The target is a methyltransferase type 11 domain-containing protein from Microbacterium.

Target sequence: MTSPVPVAVEQASLRRTTRRRHFRDDIRDVRIALADSYMAERTGRFEWRAERYRAALDAMQELGLNHNQTVLDIGAGWTELDAVLRTDGRWRGRYIPVDFGVDGTDLETWTSPRSVDFAVALEIIEHLRDPWRLVDELQRTAPAVIVSVPNPETTDVLGMDDDHKTVIHRAELEDRGFVVSDRTFYGGFYSAGLPDALLAIWCASPTSVTHTPPATPMYRRGMMPADPTLTPRRGDQ

Starting minibinder sequence: MDDDDLLKLTEEEYEDYQAKVKKMTGGKTYSKEEIEKGLNALIDEADERGLEKGIEEDPEEAAFNIIFLLTYMLKAL

A model of the two together, with the target as the first chain:
Amino acid sequence: MTSPVPVAVEQASLRRTTRRRHFRDDIRDVRIALADSYMAERTGRFEWRAERYRAALDAMQELGLNHNQTVLDIGAGWTELDAVLRTDGRWRGRYIPVDFGVDGTDLETWTSPRSVDFAVALEIIEHLRDPWRLVDELQRTAPAVIVSVPNPETTDVLGMDDDHKTVIHRAELEDRGFVVSDRTFYGGFYSAGLPDALLAIWCASPTSVTHTPPATPMYRRGMMPADPTLTPRRGDQ
Amino acid sequence: MDDDDLLKLTEEEYEDYQAKVKKMTGGKTYSKEEIEKGLNALIDEADERGLEKGIEEDPEEAAFNIIFLLTYMLKAL
């Protein structure tokens, strides 16, 4: 009974199998951690929590998002945008997440190794001490940039989250060429029901909309048209 | 993928996941097999999505986000 596989290779394989089993057990049991009161709060916000991702999808579709393009998601969190792009958008392009939890990235110093078609940063730059370095980098990296932040006109941005470091104002975004609209991404919870977020959209080339006024801007509609019909996705079979 | 490595839910576990998904979908329900398929997809993508670190850092927030992701994967079926 002598294994032909080196001990180091066999131990690495056992570690990978053990890690998968630990996560499988964790994911089975994580539901127990979700208190009913916490779930009730978050479920009441599920539609509004998803709203930022649907708004980003809507904006990208208005700007011509197609299956051959690449979307860079800055501060991707749990890659929720990817899930929304694949389901509600039925999109099959390339998604690149950047987040400390995904790849260990520190956004205060991160620079893009490549150009992409869309750069998206939703509810993330207010967590940075120097958000404008990152915004400049995104505008260098992609011809279309979509940013959202809490709205300081209706919320106490620093008070609503201990991890918020910078208040982002509408005029600062507009001065950098963004078209800004009011949105509700936090269900009005922190704002007495008023629009609690700013959605900012920037394009490098206004000639992409030359001679024809754009269709009603996505930010005035508030949400993507609902398409609850789901298509099976490759990869689960 | 080896069936021995797949997550299989007990009926109690399925009912709990189903209840949480139903709250997020406004009433839509899924079979045990569908929920297992979504959870196994999340297990396969755990490193890419940062799920393991998230559970370590904040289990309750991670639980909500796992249900969020599960719900969207179920919508794709």

All structures and outcomes here are computed predictions for the binding interface, not measurements.

## Design 1: Y72M

As a variant of the starting design, Y72M is predicted to be an equally effective binder. In binder helix 4, Y72 lies against target F46, A83, V84 and T87 and hydrogen-bonds to target R54. Methionine keeps only the V84 contact, and binder K75 loses its salt bridge to target D88, while binder F64 gains contact with target M39. The ring and hydroxyl appear dispensable, but the starting design remains the incumbent, the best so far and the basis for the next mutation.

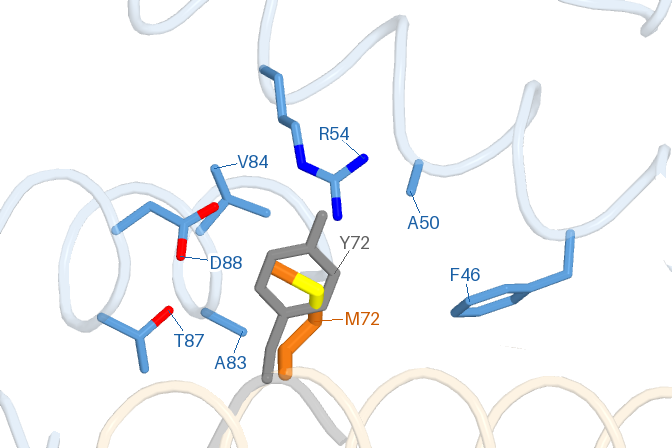
Y72M with target F46, R54, A83, V84 and T87, showing the old side chain in gray, the new in orange and target residues in blue. Here and below, any dashes link polar atoms that lie close in one sampled model; some don't hold up in repeat predictions, and the text doesn't count them.

## Design 2: E13N

Against the target, the E13N variant is predicted to perform worse than the incumbent. E13, in binder helix 1, forms salt bridges with target R28 and R31, which neutral asparagine cannot do. The variant cannot be placed reliably on the target, so blaming the lost charge is an inference.

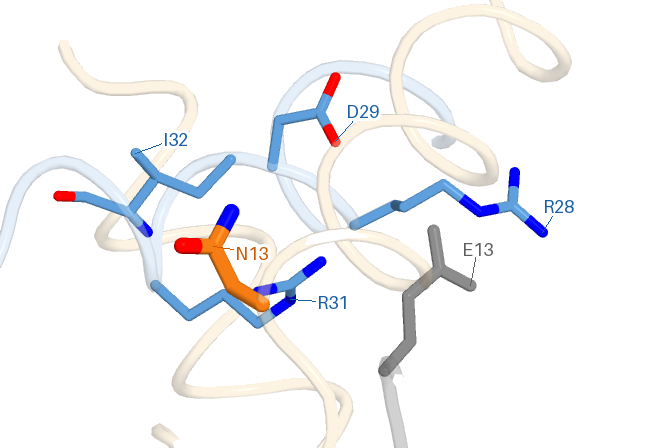
E13N, laid onto the incumbent's pose, beside target R28, D29 and R31.

## Design 3: K20L

It would seem that K20L leaves predicted affinity higher. In binder helix 1, K20 rests against target R31, L34 and M39 without forming a salt bridge. Leucine keeps L34 and M39, and probably suits these nonpolar neighbors better while removing a positive charge beside R31. The gain comes even though binder M24 loses target M39 and binder R49 loses some contact with target T79. K20L is carried forward.

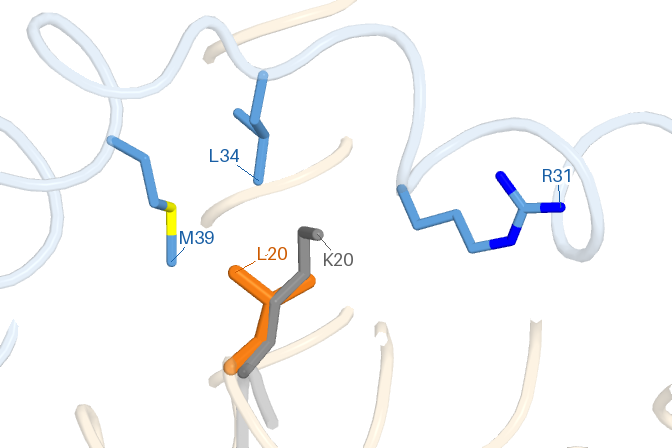
K20L beside target R31, L34 and M39.

## Design 4: E60R

With E60R, the binder is expected to bind less tightly. Both side chains touch target Y38 from binder helix 4, so the local contact explains little. Farther away, binder D4 and D5 lose backbone hydrogen bonds to target R24 and R20, respectively. Swapping a negative charge for a positive one may be unfavorable against so arginine-rich a surface.

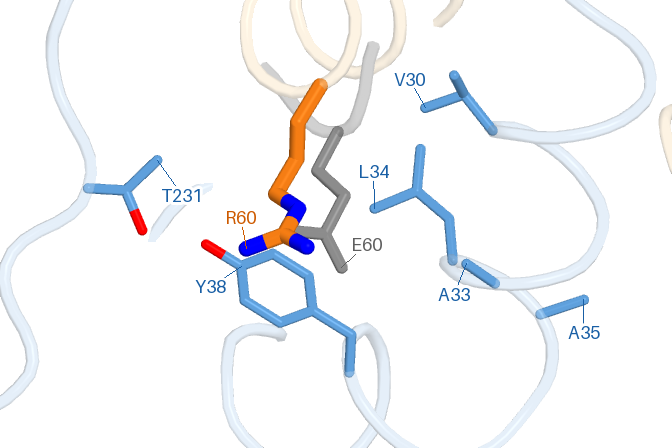
E60R near target A33, L34 and Y38.

## Design 5: M24S

As a variant of the incumbent, M24S is modelled to bind about equally well. Serine, like methionine, reaches target F46 from binder helix 1, suggesting that a long side chain is unnecessary here. Elsewhere, binder K23 gains contact with target M39, while binder E13 loses its salt bridge to target R31. The incumbent keeps M24.

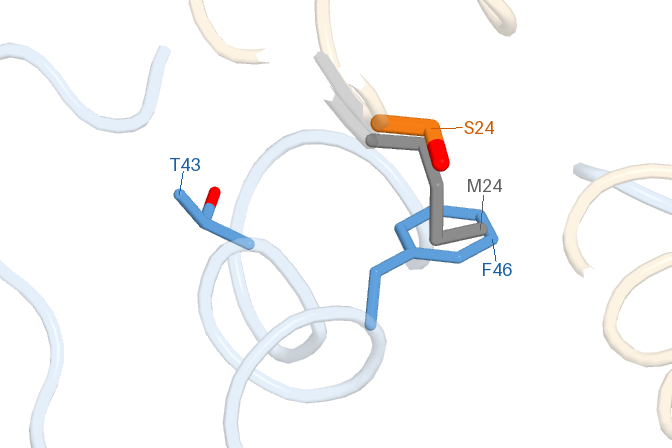
M24S beside target T43 and F46.

## Design 6: L9P

The L9P variant performs worse than the incumbent in the prediction. Leucine and proline both merely graze target R28 from a binder loop, but the binder shifts on the target and its D5 loses a backbone hydrogen bond to target R24. Proline restricts backbone geometry and has no amide hydrogen, so it may disturb how the loop presents neighboring residues.

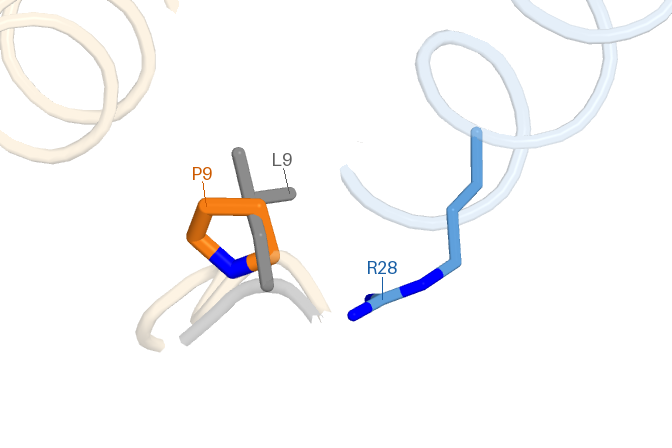
L9P near target R28.

## Design 7: D16Y

D16Y appears to lower the computed affinity. D16, in binder helix 1, lies against target R31 and forms a salt bridge with it. Tyrosine removes the charge and adds bulk, and no dependable binding arrangement emerges. Together with E13N, this suggests that the target's R31 region prefers acidic partners.

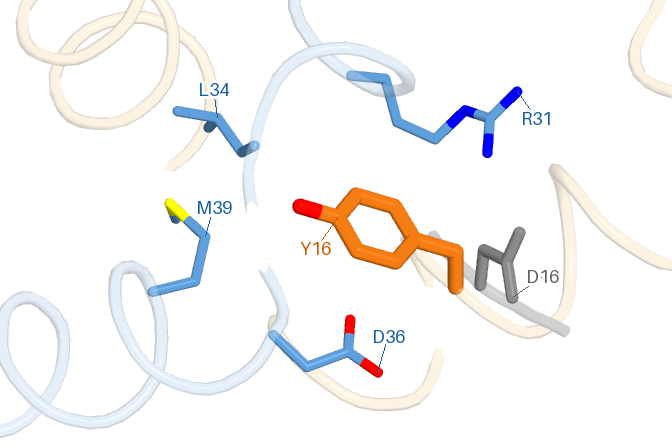
D16Y with target R31, L34, D36 and M39.

## Design 8: Y72G

With Y72G, the binder is expected to bind far less tightly. In the incumbent, Y72 covers target A83, V84, T87 and D88 and hydrogen-bonds to target R54 and D88. The glycine variant's position on the target is uncertain. Because methionine is tolerated in design 1, lost hydrogen bonds alone are an unlikely explanation. More plausibly, the site needs some nonpolar bulk, and glycine may also destabilize helix 4.

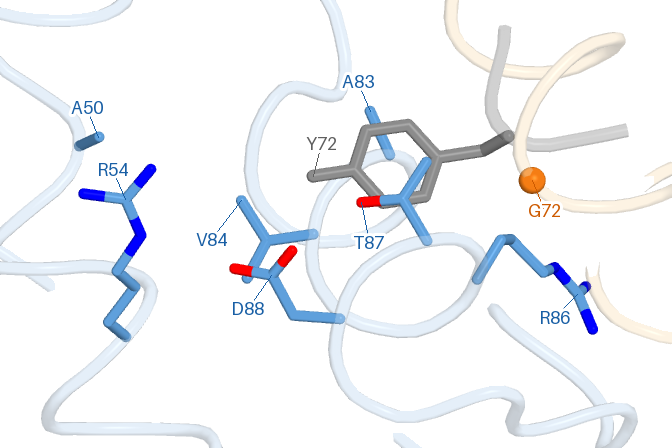
Y72G with target R54, A83, V84, T87 and D88.

## Design 9: E45Y

As a variant of the incumbent, E45Y is a stronger predicted binder. E45, in binder helix 2, has no consistent contact with the target, whereas tyrosine hydrogen-bonds to both the backbone and side chain of target T79. Binder R49 trades its own hydrogen bond to T79 for packing, and binder I55 gains target W78. These additions seem to outweigh contacts lost at target F23 and R24. E45Y joins K20L in the incumbent.

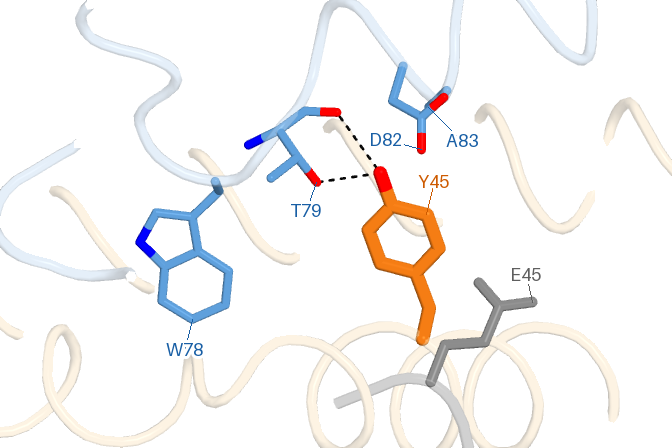
E45Y beside target W78, T79 and D82.

## Design 10: L69Y

Against the target, the L69Y variant is predicted to perform far worse than the incumbent. L69, in binder helix 4, fits against target W78 and E80. A larger ring with a polar tip may not fit this space, although without a trustworthy model of the complex, crowding remains a guess.

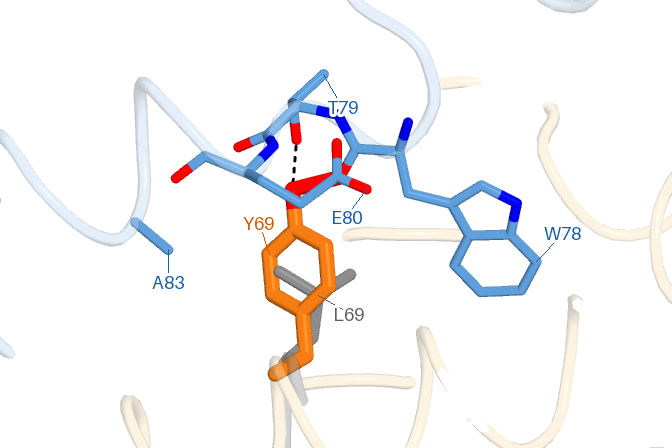
L69Y beside target W78, T79 and E80.

## Design 11: G54K

It would seem that G54K leaves predicted affinity much higher. G54, in binder helix 3, only brushes target W78. Lysine extends along target G77, W78 and V102 and forms a salt bridge with target D99, so both its hydrocarbon stem and its charged tip find partners. Elsewhere, binder E60 gains a salt bridge to target R42, and binder L69 loses contact with target E80. Replacing glycine may also steady the helix. The incumbent becomes K20L/E45Y/G54K.

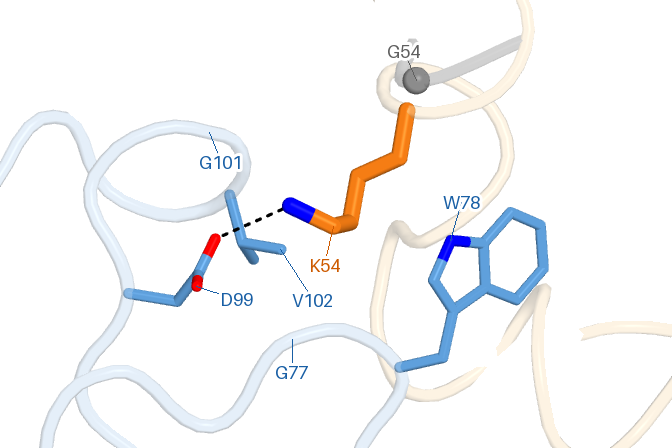
G54K with target G77, W78, D99 and V102.

## Design 12: K8W

With K8W, the binder is expected to bind about as tightly as before. This binder loop residue hydrogen-bonds to target R28 through its backbone, and tryptophan preserves that bond. The salt bridge between binder E60 and target R42 disappears at no evident cost. The incumbent keeps K8.

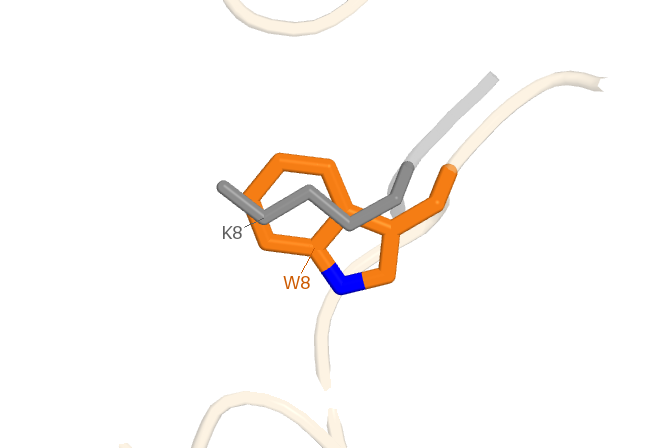
K8W, with no target residue close enough to be drawn.

## Design 13: N65Y

As a variant of the incumbent, N65Y is a weaker predicted binder. In binder helix 4, N65 hydrogen-bonds to target R49 and touches target W78. Tyrosine does both and also reaches target E80. However, binder K54 loses contact with target G77, and binder E60 and E61 lose salt bridges to target R42 and R45, respectively. The ring may displace its neighbors, a cost that new hydrogen bonds from binder D5 and Y45 apparently fail to repay.

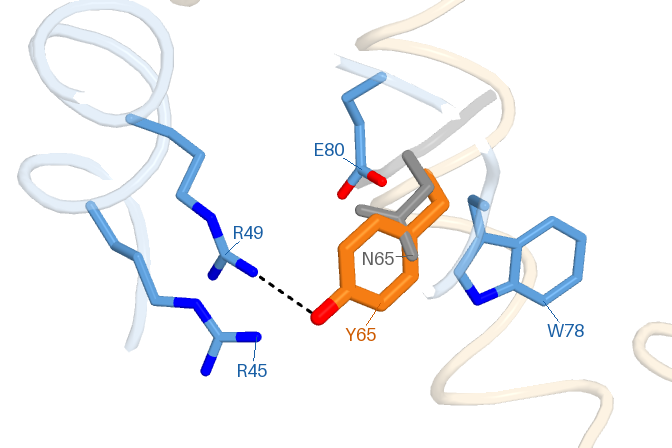
N65Y among target R45, R49, W78 and E80.

## Design 14: K8E

The K8E variant is computed to perform on par with the incumbent. The binder loop's backbone hydrogen bond to target R28 survives the charge reversal. Since lysine, tryptophan and glutamate fare alike, the side chain seems to matter little. The mutation is not kept.

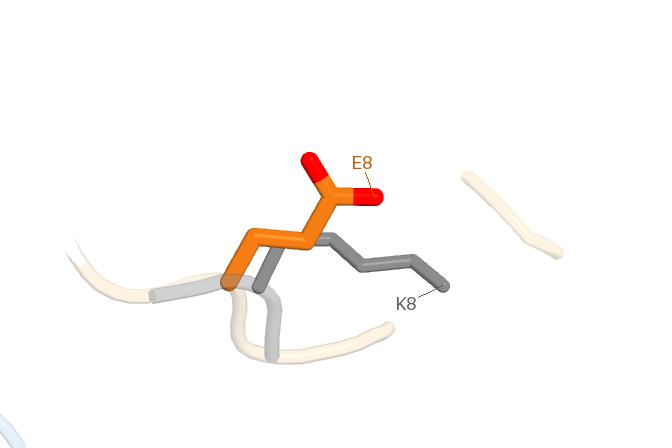
K8E, with no target residue near enough to appear.

## Design 15: D5L

D5L seems to leave predicted affinity where it was. In the binder's N-terminal loop, D5 makes a salt bridge to target R21 and a backbone hydrogen bond to target R24. Leucine instead leans on target T17 and R21, while binder E60 gains a hydrogen bond to target S37. The exchanges apparently balance, and the incumbent stands.

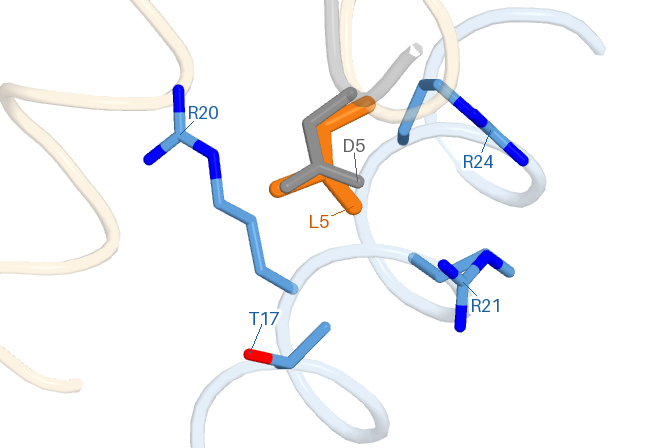
D5L beside target T17, R20, R21 and R24.

## Design 16: K54E

With K54E, the binder is expected to bind far less tightly. At this helix 3 position, glutamate keeps contact with target W78 but loses target G77, V102 and the D99 salt bridge. Binder E60 and E61 also lose salt bridges to target R42 and R45. D99 probably repels the new carboxylate, which suggests that lysine contributes more than simply replacing glycine.

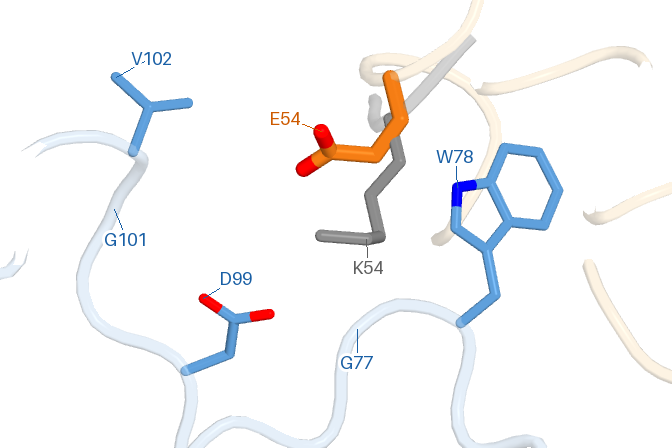
K54E with target G77, W78, D99 and V102.

## What the predictions favor

The best design is design 11, K20L/E45Y/G54K, which is predicted to bind far better than the start and has a confidently modelled interface.

Final sequence: MDDDDLLKLTEEEYEDYQALVKKMTGGKTYSKEEIEKGLNALIDYADERGLEKKIEEDPEEAAFNIIFLLTYMLKAL

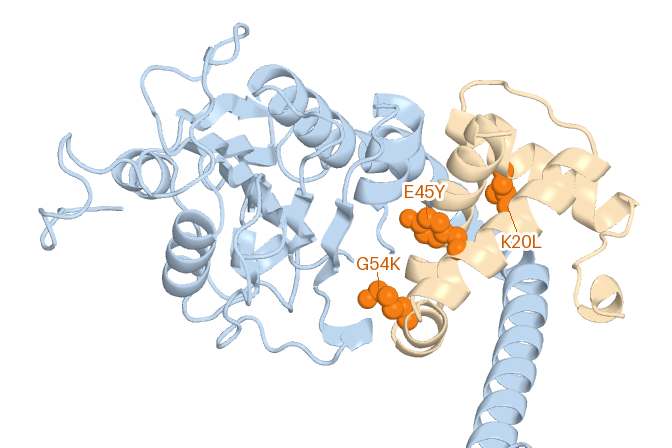
The final complex, with the target in pale blue, the binder in pale orange and the K20L/E45Y/G54K side chains as orange spheres.

The predictions favor charges matched to their local partners. Acidic binder residues at 13 and 16 suit target R28 and R31, and glutamate is preferred to arginine at 60. Near target D99 the preference reverses, and lysine at binder position 54 gives the largest gain.

They also favor side chains sized to their sites: on the binder, leucine at 20 against target L34, tyrosine at 45 reaching target T79, asparagine at 65 and leucine at 69 beside target W78, and tyrosine or methionine at 72 over target V84. Binder F64 and F68 pack broadly in the model, though no mutation tests them. Binder positions 5, 8 and 24 tolerate the substitutions tried.

The binder changes to avoid, by these predictions, are loss of the acid at 13 or 16, charge reversal at 54 or 60, tyrosine at 65 or 69, proline at 9 and glycine at 72.